The target is the non-heme iron oxygenase ferredoxin subunit from Actinomycetota: MTELTRLCALDDIDPEAGLRVDVGELRIALVRIDDDVYAIGDRCSHADVSLADGEVDVDDCAIECPKHGSLFSLTTGEPLSMPAVRPVPVYSIEVVGPDVMLRPAAADQAPDVPAQESS

The starting antibody Fv, numbered sequentially along each chain, is: VH: EVQLVESGAEVKKPGASVKVSCKASGYTFTNYSMHWVRQAPGQRLEWMGWILFKNGKTKYSQKFQDRVTITRDTSASTAYMELSSLRSEDTAIYYCARESYYEGLIGGELTLIEEYYWGQGTLVTVSS VL: QSALTQPASVSGSPGQSITISCTGTSSDIGRYDLVSWFQQHPGKAPKLMLYDVSKRASGVSSRFSGSKSGNTASLTISGLQAEDEADYYCSSLENGQQDVFGGGTKLTVL

Predicted structure:
């Protein structure tokens, strides 16, 4: 049985901003653009820095590493600028009512990003 | 071994444009930034912009953003910098520089290593 | 370049240590851990010496080290040699939008 895990309320994430959430050993950056929510690994692949603290680039659908300036795609986790060269993980999430929910990777049969299409 | 070969020296009149090319040769990956940096005679280095070769994304210096265009041709492994509306103070050596990071082993440990290679420079002289 | 300030010159004797400072603001050196140092001999293209504040480029002697504190980065060269005589430039990312260079420091080995 694969169950959704609650991460936060949608309203906890400021518009065009990130929010770090920890669940178990996962360190996740949740990023909100309009009604869409994206979930990527919070640890910058260049160094141990929180991506959730970075500036959101709406036009590229990306977030900037606050210490190193690398842009990371919110949809693919790929770096869009140096110095980062490795992607961060992308997580499947779903907005259920007021809550942002994490999907386990093994149950990834349905559209998982952006989950706001159901709202 | 990566080498960056820039196009030859140029002499231009004020108001003209110049386009400098920078060809990467040897074994190369496409996941790198190509920077353009100029240096007027006896002056400091001055960053103009970069292009991420893989996807063509650019960033420009605020000083040059209205006059500079950086492009690339992936099939030719070549980046280009075009500077328009030239003035005499644009007389300088124009360098391309390739920045990349890769994983390598140092003492048996996986470490992120930077490579940063410079072209030989292209002298652009602007005089009437 | 308005953002990064370096001394115009420094000097030292062979075998001594010297430090070159690079002072920026909270928008560049104070914001990012992305300081690079370049060495330039007369008539030649620059060469990367240090990146990410303190990491040495491949083939660069351990005599070169880097650090930063607040808005100021430092390049230290120990055991000075005649071949170290050159111009030295620092650089940093500024506001995620552009790179900026320092004005350069001429190192003289006496």
């Amino acid at each position: 049985m694969t169950e959704l895990t609650r991460l936060c309320a949608l309203d906890d994430i400021d518009p065009e901003a990130g929010l770090r959430v920890d669940v178990g050993e996962l360190r996740i950056a949740l990023v909100r653009i309009d009604d869409d929510v994206y979930a990527i690994g919070d640890r910058c692949s260049h160094a141990d820095v929180s991506l959730a603290d970075g500036e959101v680039d709406v036009d590229d659908c990306a977030i900037e590493c606050p210490k190193h300036g690398s842009l990371f795609s919110l949809t693919t986790g790929e770096p869009l600028s140096m110095p980062a060269v490795r992607p961060v993980p992308v997580y499947s999430i779903e907005v259920v009512g007021p809550d942002v929910m994490l999907r386990p990777a093994a149950a990834d049969q349905a559209p998982d990003v952006p989950a706001q299409e159901s709202s | 071994e990566v080498q960056l070969v820039e196009s030859g020296a140029e002499v231009k009149k004020p108001g003209a444009s110049v386009k400098v090319s920078c060809k990467a040769s040897g074994y190369t990956f496409t996941n790198y930034s190509m920077h353009w940096v100029r240096q007027a005679p006896g002056q400091r280095l001055e960053w103009m912009g970069w292009i991420l070769f893989k996807n063509g994304k650019t960033k420009y210096s605020q000083k040059f953003q209205d006059r500079v265009t950086i492009t690339r041709d992936t099939s030719a492994s070549t980046a280009y910098m075009e500077l328009s509306s030239l003035r005499s103070e644009d007389t300088a050596i124009y360098y391309c520089a390739r920045e990349s990071y890769y994983e390598g082993l140092i003492g048996g440990e996986l470490t992120l290593i930077e490579e940063y290679y410079w072209g030989q420079g292209t002298l652009v002289t602007v005089s009437s | 370049q308005s953002a990064l300030t370096q001394p115009a010159s420094v000097s030292g004797s062979p075998g001594q240590s010297i430090t070159i400072s690079c002072t920026g603001t909270s928008s560049d050196i104070g914001r990012y851990d992305l300081v690079s140092w370049f060495q330039q001999h007369p008539g030649k293209a620059p060469k990367l010496m240090l990146y990410d504040v303190s990491k040495r480029a491949s083939g660069v002697s351990s005599r070169f080290s880097g650090s930063k504190s607040g808005n100021t980065a430092s390049l230290t060269i120990s055991g000075l040699q005649a071949e170290d005589e050159a111009d030295y430039y620092c650089s940093s990312l500024e506001n995620g939008q552009q790179d900026v260079f320092g004005g350069g420091t001429k190192l003289t080995v006496l």

All structures and effects described here are computed predictions, with no experimental confirmation.

Given isoleucine in place of heavy Ser33, methionine in place of heavy Leu52 and glutamine in place of heavy Tyr101, binding is expected to be weaker than in the starting design. Originally, the serine grazes target Met82, the leucine rests on target Leu80, and the tyrosine lies against target His46, Pro83 and Val85. The mutant cannot be placed reliably on the target. Loss of the broad aromatic surface is a plausible cause, but the three changes cannot be separated.

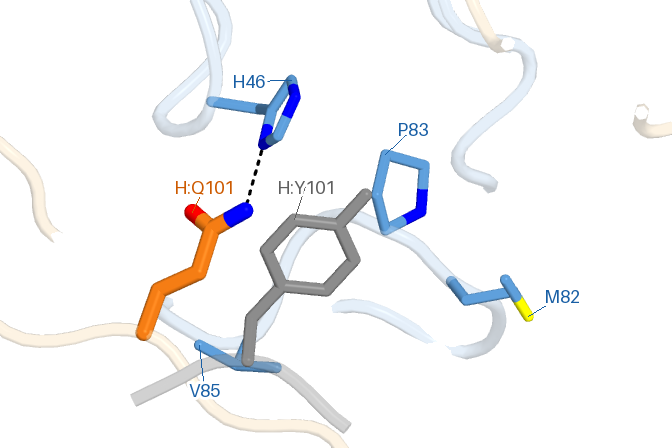
Glutamine in place of heavy Tyr101, with the old side chain gray, the new one orange, and target His46, Met82, Pro83 and Val85 blue. Dashes in these pictures mark polar contacts in a single prediction; a bond that most other predictions lack is treated as absent in the text.

For isoleucine in place of heavy Asn31, asparagine in place of heavy Lys54 and leucine in place of light Asp33, the prediction is, in a word, worse. Heavy Asn31 has only marginal contact with target Met82 and Val85, as does heavy Lys54 with target Glu78, while light Asp33 forms a backbone-to-backbone hydrogen bond with target Lys67. No dependable bound structure emerges to show which change is responsible.

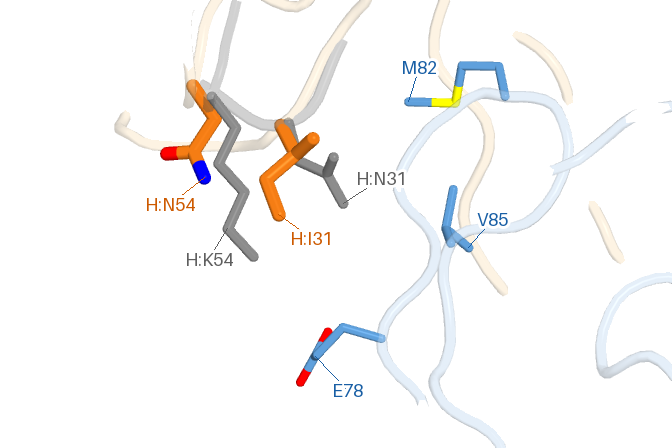
Isoleucine in place of heavy Asn31 and asparagine in place of heavy Lys54, overlaid on the earlier pose beside target Glu78, Met82 and Val85.

Introduced into the running best, still the starting design, aspartate in place of light Gly30 produces a predicted loss in binding. The glycine has no consistent target contact, and the mutant's placement is uncertain, so contacts do not explain the result. Glycine may permit a loop shape that positions the neighbouring light Arg31 and Tyr32, both of which engage the target.

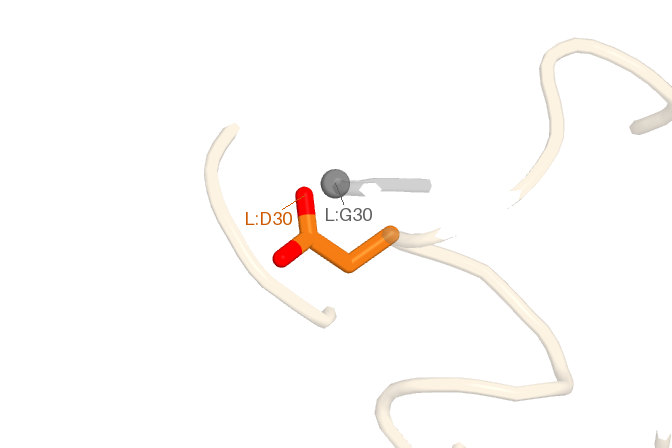
Aspartate in place of light Gly30, with no target residue near enough to draw.

With threonine in place of heavy Tyr101, the computed effect on binding is a decrease. The ring that covers target His46, Pro83 and Val85 is removed, and no well-defined complex results. Because this change is made alone, it shows that the position matters to the prediction. Threonine is probably too short to span this patch of rings and nonpolar side chains.

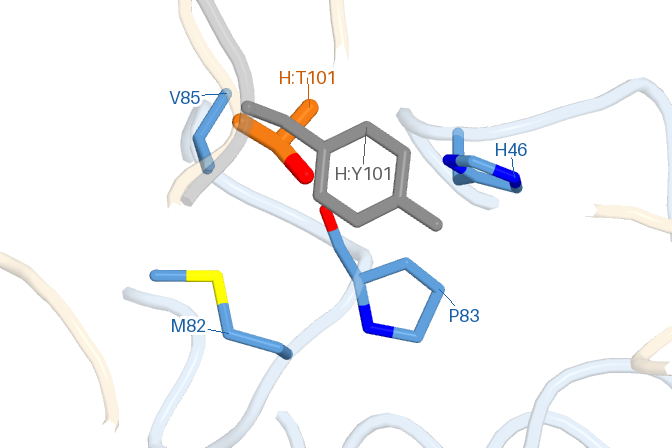
Threonine in place of heavy Tyr101, overlaid on the earlier pose beside target His46, Met82, Pro83 and Val85.

Asparagine in place of light Leu34 appears to help predicted binding greatly, and this mutant becomes the running best. The leucine sits against target His68 and Pro83, whereas the asparagine keeps the His68 contact and adds a hydrogen bond to that residue's backbone. Next to it, light Asp33 gains packing against target Lys67 and a backbone hydrogen bond to target His68, and heavy Lys57 now meets target Leu80. In exchange, heavy Tyr101 loses its packing with target His46, and light Tyr32 with target Lys67 and His68. A small amide seems to suit this target loop because it can satisfy a polar backbone group, which leucine's side chain cannot.

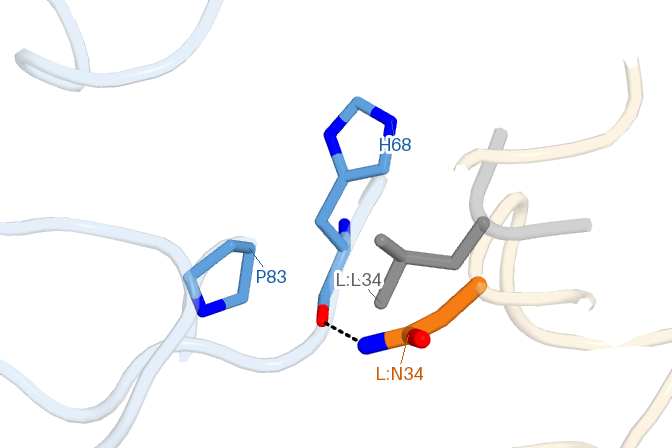
Asparagine in place of light Leu34, with target His68 and Pro83.

When phenylalanine in place of heavy Tyr32, histidine in place of light Arg31 and tyrosine in place of light Asp52 are modelled together, the complex is strongly destabilized. In the running best, heavy Tyr32 brushes target Met82, light Arg31 forms salt bridges with target Glu55 and Glu64, and light Asp52 lies against target His68. The mutant has no reliable pose. Histidine, shorter and mostly neutral, is unlikely to sustain those salt bridges, although the other changes may also contribute.

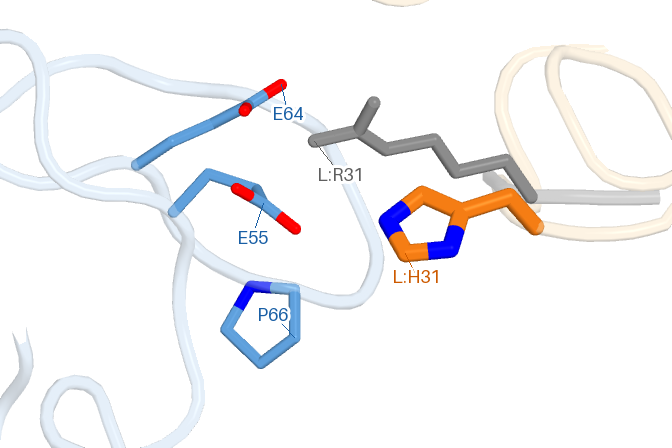
Histidine in place of light Arg31, with target Glu55, Glu64 and Pro66.

Given isoleucine in place of heavy Ser100, binding is expected to diminish. Neither residue contacts the target consistently, so the effect looks indirect. Heavy Leu52 gains packing against target Met82 while heavy Glu99 loses it, and light Asn34 no longer rests on target His68. The larger nonpolar side chain may disturb the shape of heavy CDR3.

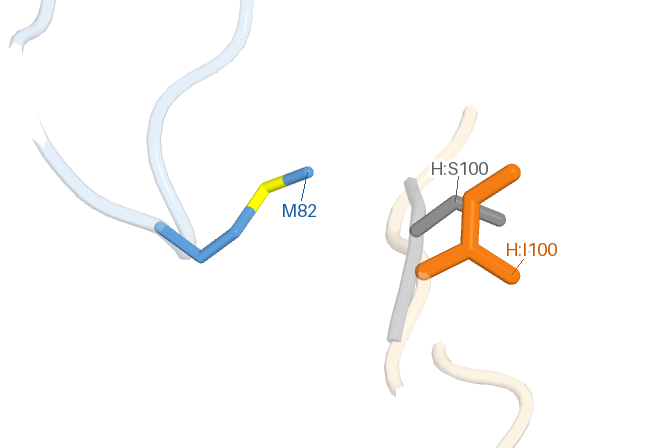
Isoleucine in place of heavy Ser100, with target Met82.

Threonine in place of heavy Ser100 is best summed up as neutral for predicted binding, and the serine stays. The threonine just reaches target Met82, where serine has no stable contact. Since threonine branches as isoleucine does, branching alone is unlikely to be the difficulty here, and small size or a hydroxyl group may matter more.

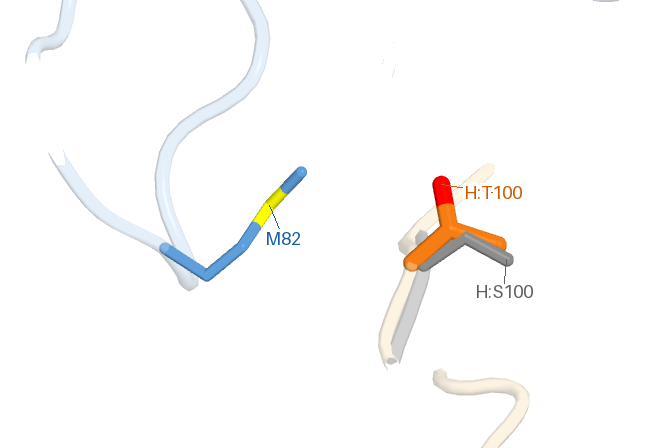
Threonine in place of heavy Ser100 near target Met82, with the old binder overlaid on the new pose.

Introduced into the running best, leucine in place of heavy Tyr102, aspartate in place of heavy Leu112 and serine in place of light Asn95 produce a predicted gain in binding. All three are carried forward. Heavy position 102 and light position 95 have no consistent target contact before or after. At heavy position 112, leucine simply lies against target His46, while aspartate retains that contact, hydrogen-bonds to the histidine and forms a salt bridge with target Arg86. Heavy Tyr101 also regains its packing with target His46. A carboxylate complements a histidine and an arginine well, which offers a plausible explanation, but no mutant isolates its contribution.

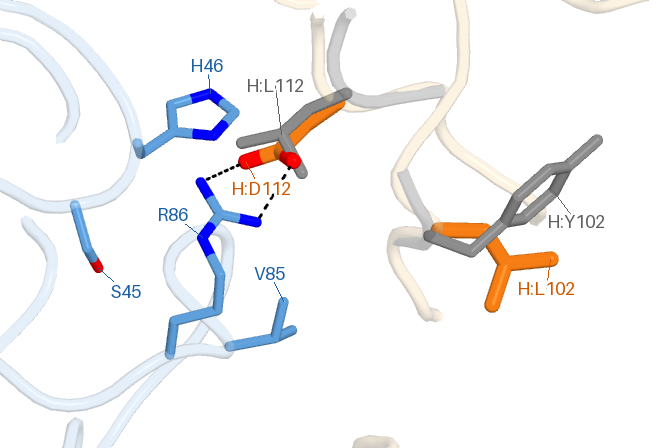
Aspartate in place of heavy Leu112 and leucine in place of heavy Tyr102, with target Ser45, His46, Val85 and Arg86.

For arginine in place of heavy Trp50, computed binding shows a decrease. The tryptophan rests against target Ser81, but the arginine finds no lasting partner on the target. Packing is also lost between heavy Asn31 and target Val85, and between heavy Lys57 and target Leu80. The rigid indole probably provides a surface for this uncharged stretch that a flexible, charged side chain cannot.

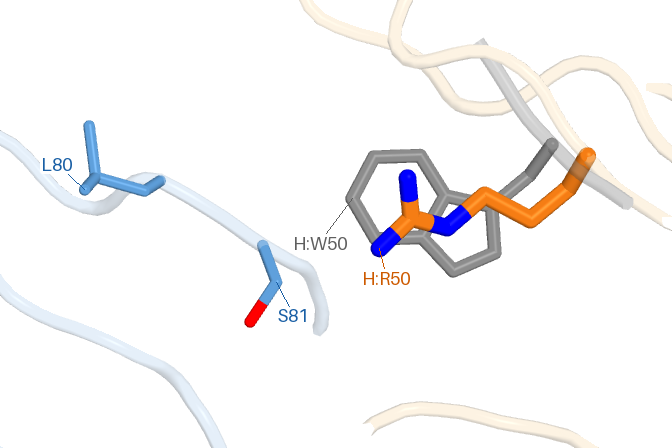
Arginine in place of heavy Trp50, with target Leu80 and Ser81.

Serine in place of heavy Glu114 seems to help modelled binding, and it joins the running best. Neither residue has a stable target contact, so the contacts leave the gain unexplained. Removing a negative charge might ease long-range repulsion from this acidic target, but that is conjecture.

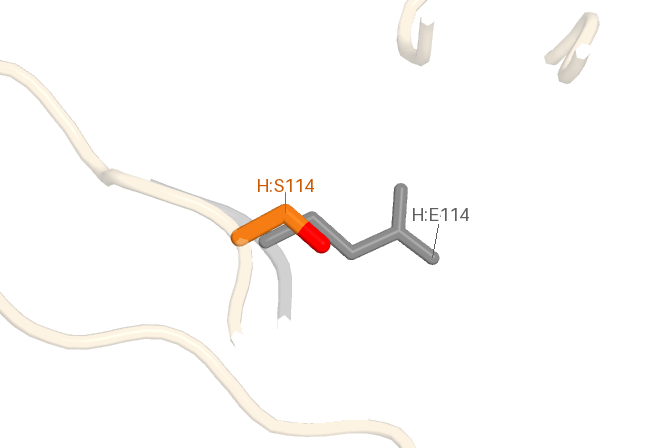
Serine in place of heavy Glu114, with no target residue near enough to draw.

When tyrosine in place of heavy Leu52 is modelled, the complex is greatly destabilized. The leucine fits against target Leu80, whereas the tyrosine only skims target Pro79, and the binder shifts. Heavy Asn31 loses a hydrogen bond to the backbone of target Val85, and packing disappears between heavy Glu99 and target Met82 and between light Asn34 and target His68. The ring appears too large for the space, with consequences across both chains.

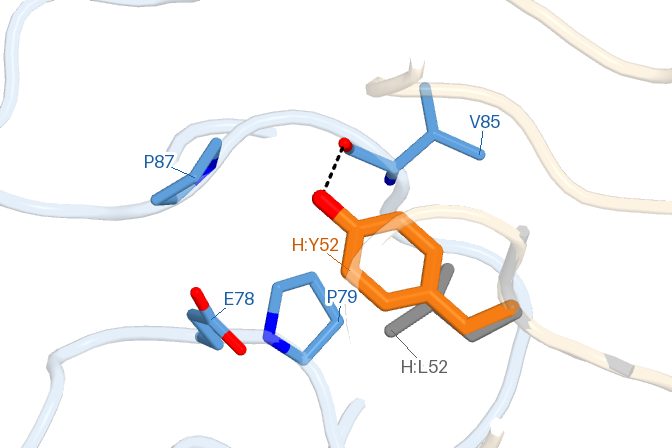
Tyrosine in place of heavy Leu52 near target Glu78, Pro79, Val85 and Pro87, with the old binder overlaid on the new pose.

Given aspartate in place of heavy Asn31, much weaker binding is expected. The asparagine lies against target Val85 and hydrogen-bonds to its backbone, while the aspartate hardly reaches it. Further away, light Asn34 and Asp52 lose their packing with target His68, and light Gln97 loses a hydrogen bond to target Glu64. The two side chains are nearly the same size, so the likely cause is the exchange of a neutral hydrogen-bond donor for a charged group that only accepts.

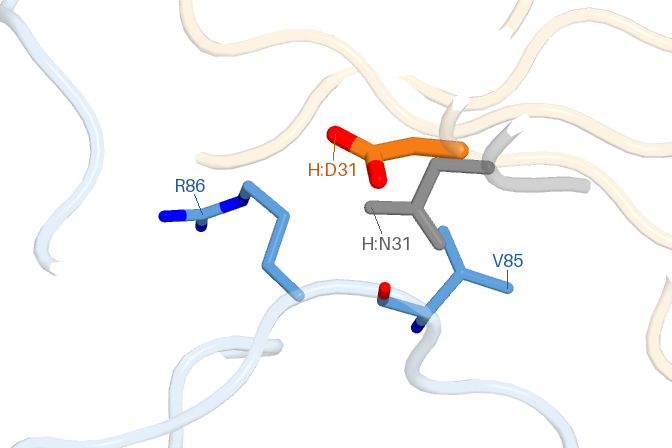
Aspartate in place of heavy Asn31 near target Val85 and Arg86, with the old binder overlaid on the new pose.

For isoleucine in place of heavy Thr30, tyrosine in place of heavy Leu52 and phenylalanine in place of heavy Lys57, the prediction is, in short, far worse. Heavy position 30 makes no regular target contact in either form. The tyrosine lies against target Pro79 instead of Leu80, and the phenylalanine keeps the lysine's contact with target Leu80 but not its salt bridge to target Asp60. The binder shifts, bringing heavy His35 and Trp47 onto target Met82 and heavy Trp50 onto target Leu80. Meanwhile, heavy Glu99 and Tyr101 lose their packing with target Met82, and heavy Asn31 loses its hydrogen bond to target Val85. The new packing evidently does not compensate. Since the tyrosine is very unfavourable alone, the cost of the lost salt bridge is unresolved.

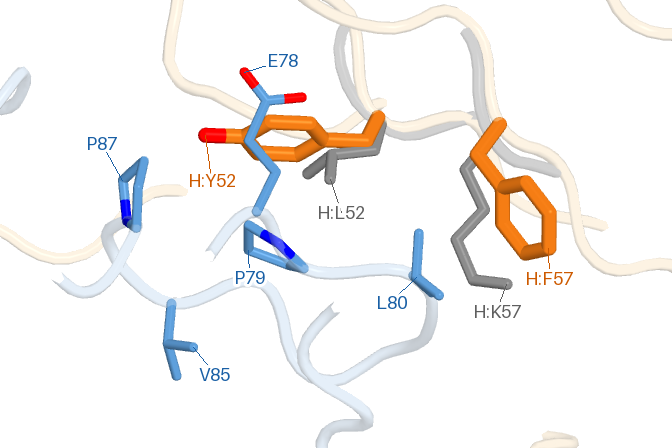
Tyrosine in place of heavy Leu52 and phenylalanine in place of heavy Lys57 near target Glu78, Pro79, Leu80, Val85 and Pro87, with the old binder overlaid on the new pose.

Introduced into the running best, glutamate in place of light Tyr32 produces a large predicted loss in binding. The tyrosine hydrogen-bonds to target Glu64 and lies against both that residue and target Gly69. The mutant adopts a different pose, with the glutamate against target Asp48 and close to the like charge of target Asp53. Repulsion from target Glu64, together with loss of the ring and its hydroxyl, probably disfavours the original arrangement.

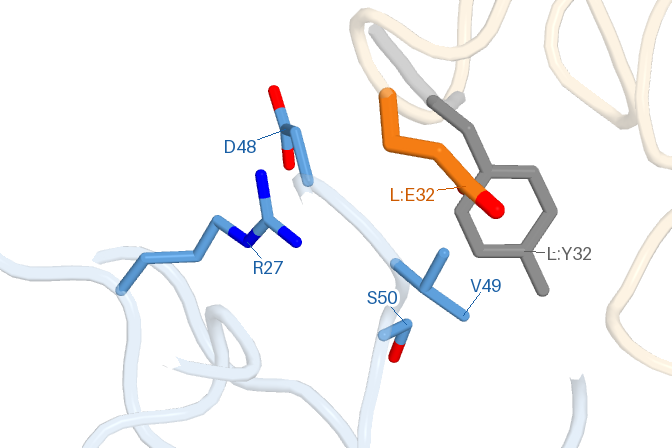
Glutamate in place of light Tyr32 near target Arg27, Asp48, Val49 and Ser50, with the old binder overlaid on the new pose.

With glutamine in place of heavy Tyr32, leucine in place of heavy Lys57 and histidine in place of light Tyr32, the computed effect on binding is a large decrease. The glutamine grazes target Met82, as its predecessor does. The leucine still meets target Leu80 but gives up the salt bridge to target Asp60. The histidine preserves the hydrogen bond to target Glu64 and the packing with target Glu64 and Gly69, and extends to target Pro66, Lys67 and His68. Light Asp33 also gains a salt bridge with target Lys67. Loss of the heavy-chain lysine's charge may outweigh these additions, though no mutant tests it alone.

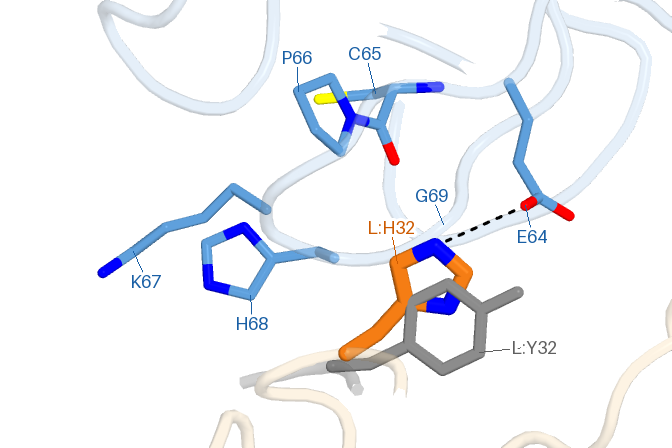
Histidine in place of light Tyr32, with target Glu64, Cys65, Pro66, Lys67, His68 and Gly69.

The best design overall carries light Asn34 and Ser95 with heavy Leu102, Asp112 and Ser114. It has a confidently modelled interface and is predicted to bind far better than the start. Its sequence is: VH: EVQLVESGAEVKKPGASVKVSCKASGYTFTNYSMHWVRQAPGQRLEWMGWILFKNGKTKYSQKFQDRVTITRDTSASTAYMELSSLRSEDTAIYYCARESYLEGLIGGELTDISEYYWGQGTLVTVSS VL: QSALTQPASVSGSPGQSITISCTGTSSDIGRYDNVSWFQQHPGKAPKLMLYDVSKRASGVSSRFSGSKSGNTASLTISGLQAEDEADYYCSSLESGQQDVFGGGTKLTVL

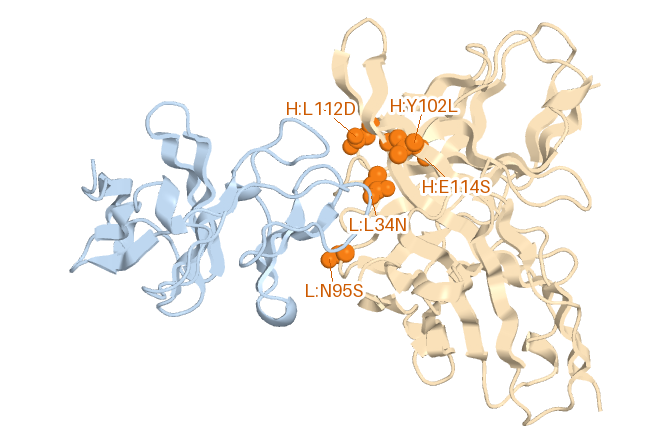
The whole final complex, with the target pale blue, the binder pale orange and the side chains that differ from the start as orange spheres.

The predictions favour a binder that matches polar groups closely on two neighbouring target surfaces. Around target Glu64 to Gly69, the clearest preference is for a small amide at light position 34, bonded to the backbone of target His68. Tyrosine at light position 32 supplies a ring and a hydrogen-bond donor for target Glu64, and light Arg31 pairs with target Glu55 and Glu64.

Around target His46 and Leu80 to Arg86, single changes support aromatic rings at heavy positions 50 and 101, a compact nonpolar residue at heavy 52 and a neutral amide at heavy 31. An acid at heavy 112 for target His46 and Arg86, and a lysine at heavy 57 for target Asp60, also appear suitable, although these, like light Arg31, are tested only in combination. Away from direct contact, heavy 100 accepts serine or threonine, heavy 114 favours serine over glutamate, and light 30 favours glycine over aspartate.

The predictions disfavour acids at heavy 31 and light 32, a bulky ring at heavy 52, isoleucine at heavy 100, and exchanging the rings at heavy 50 and 101 for charged or small polar side chains. New contacts are no assurance of better predicted binding when established hydrogen bonds or salt bridges are lost in making them.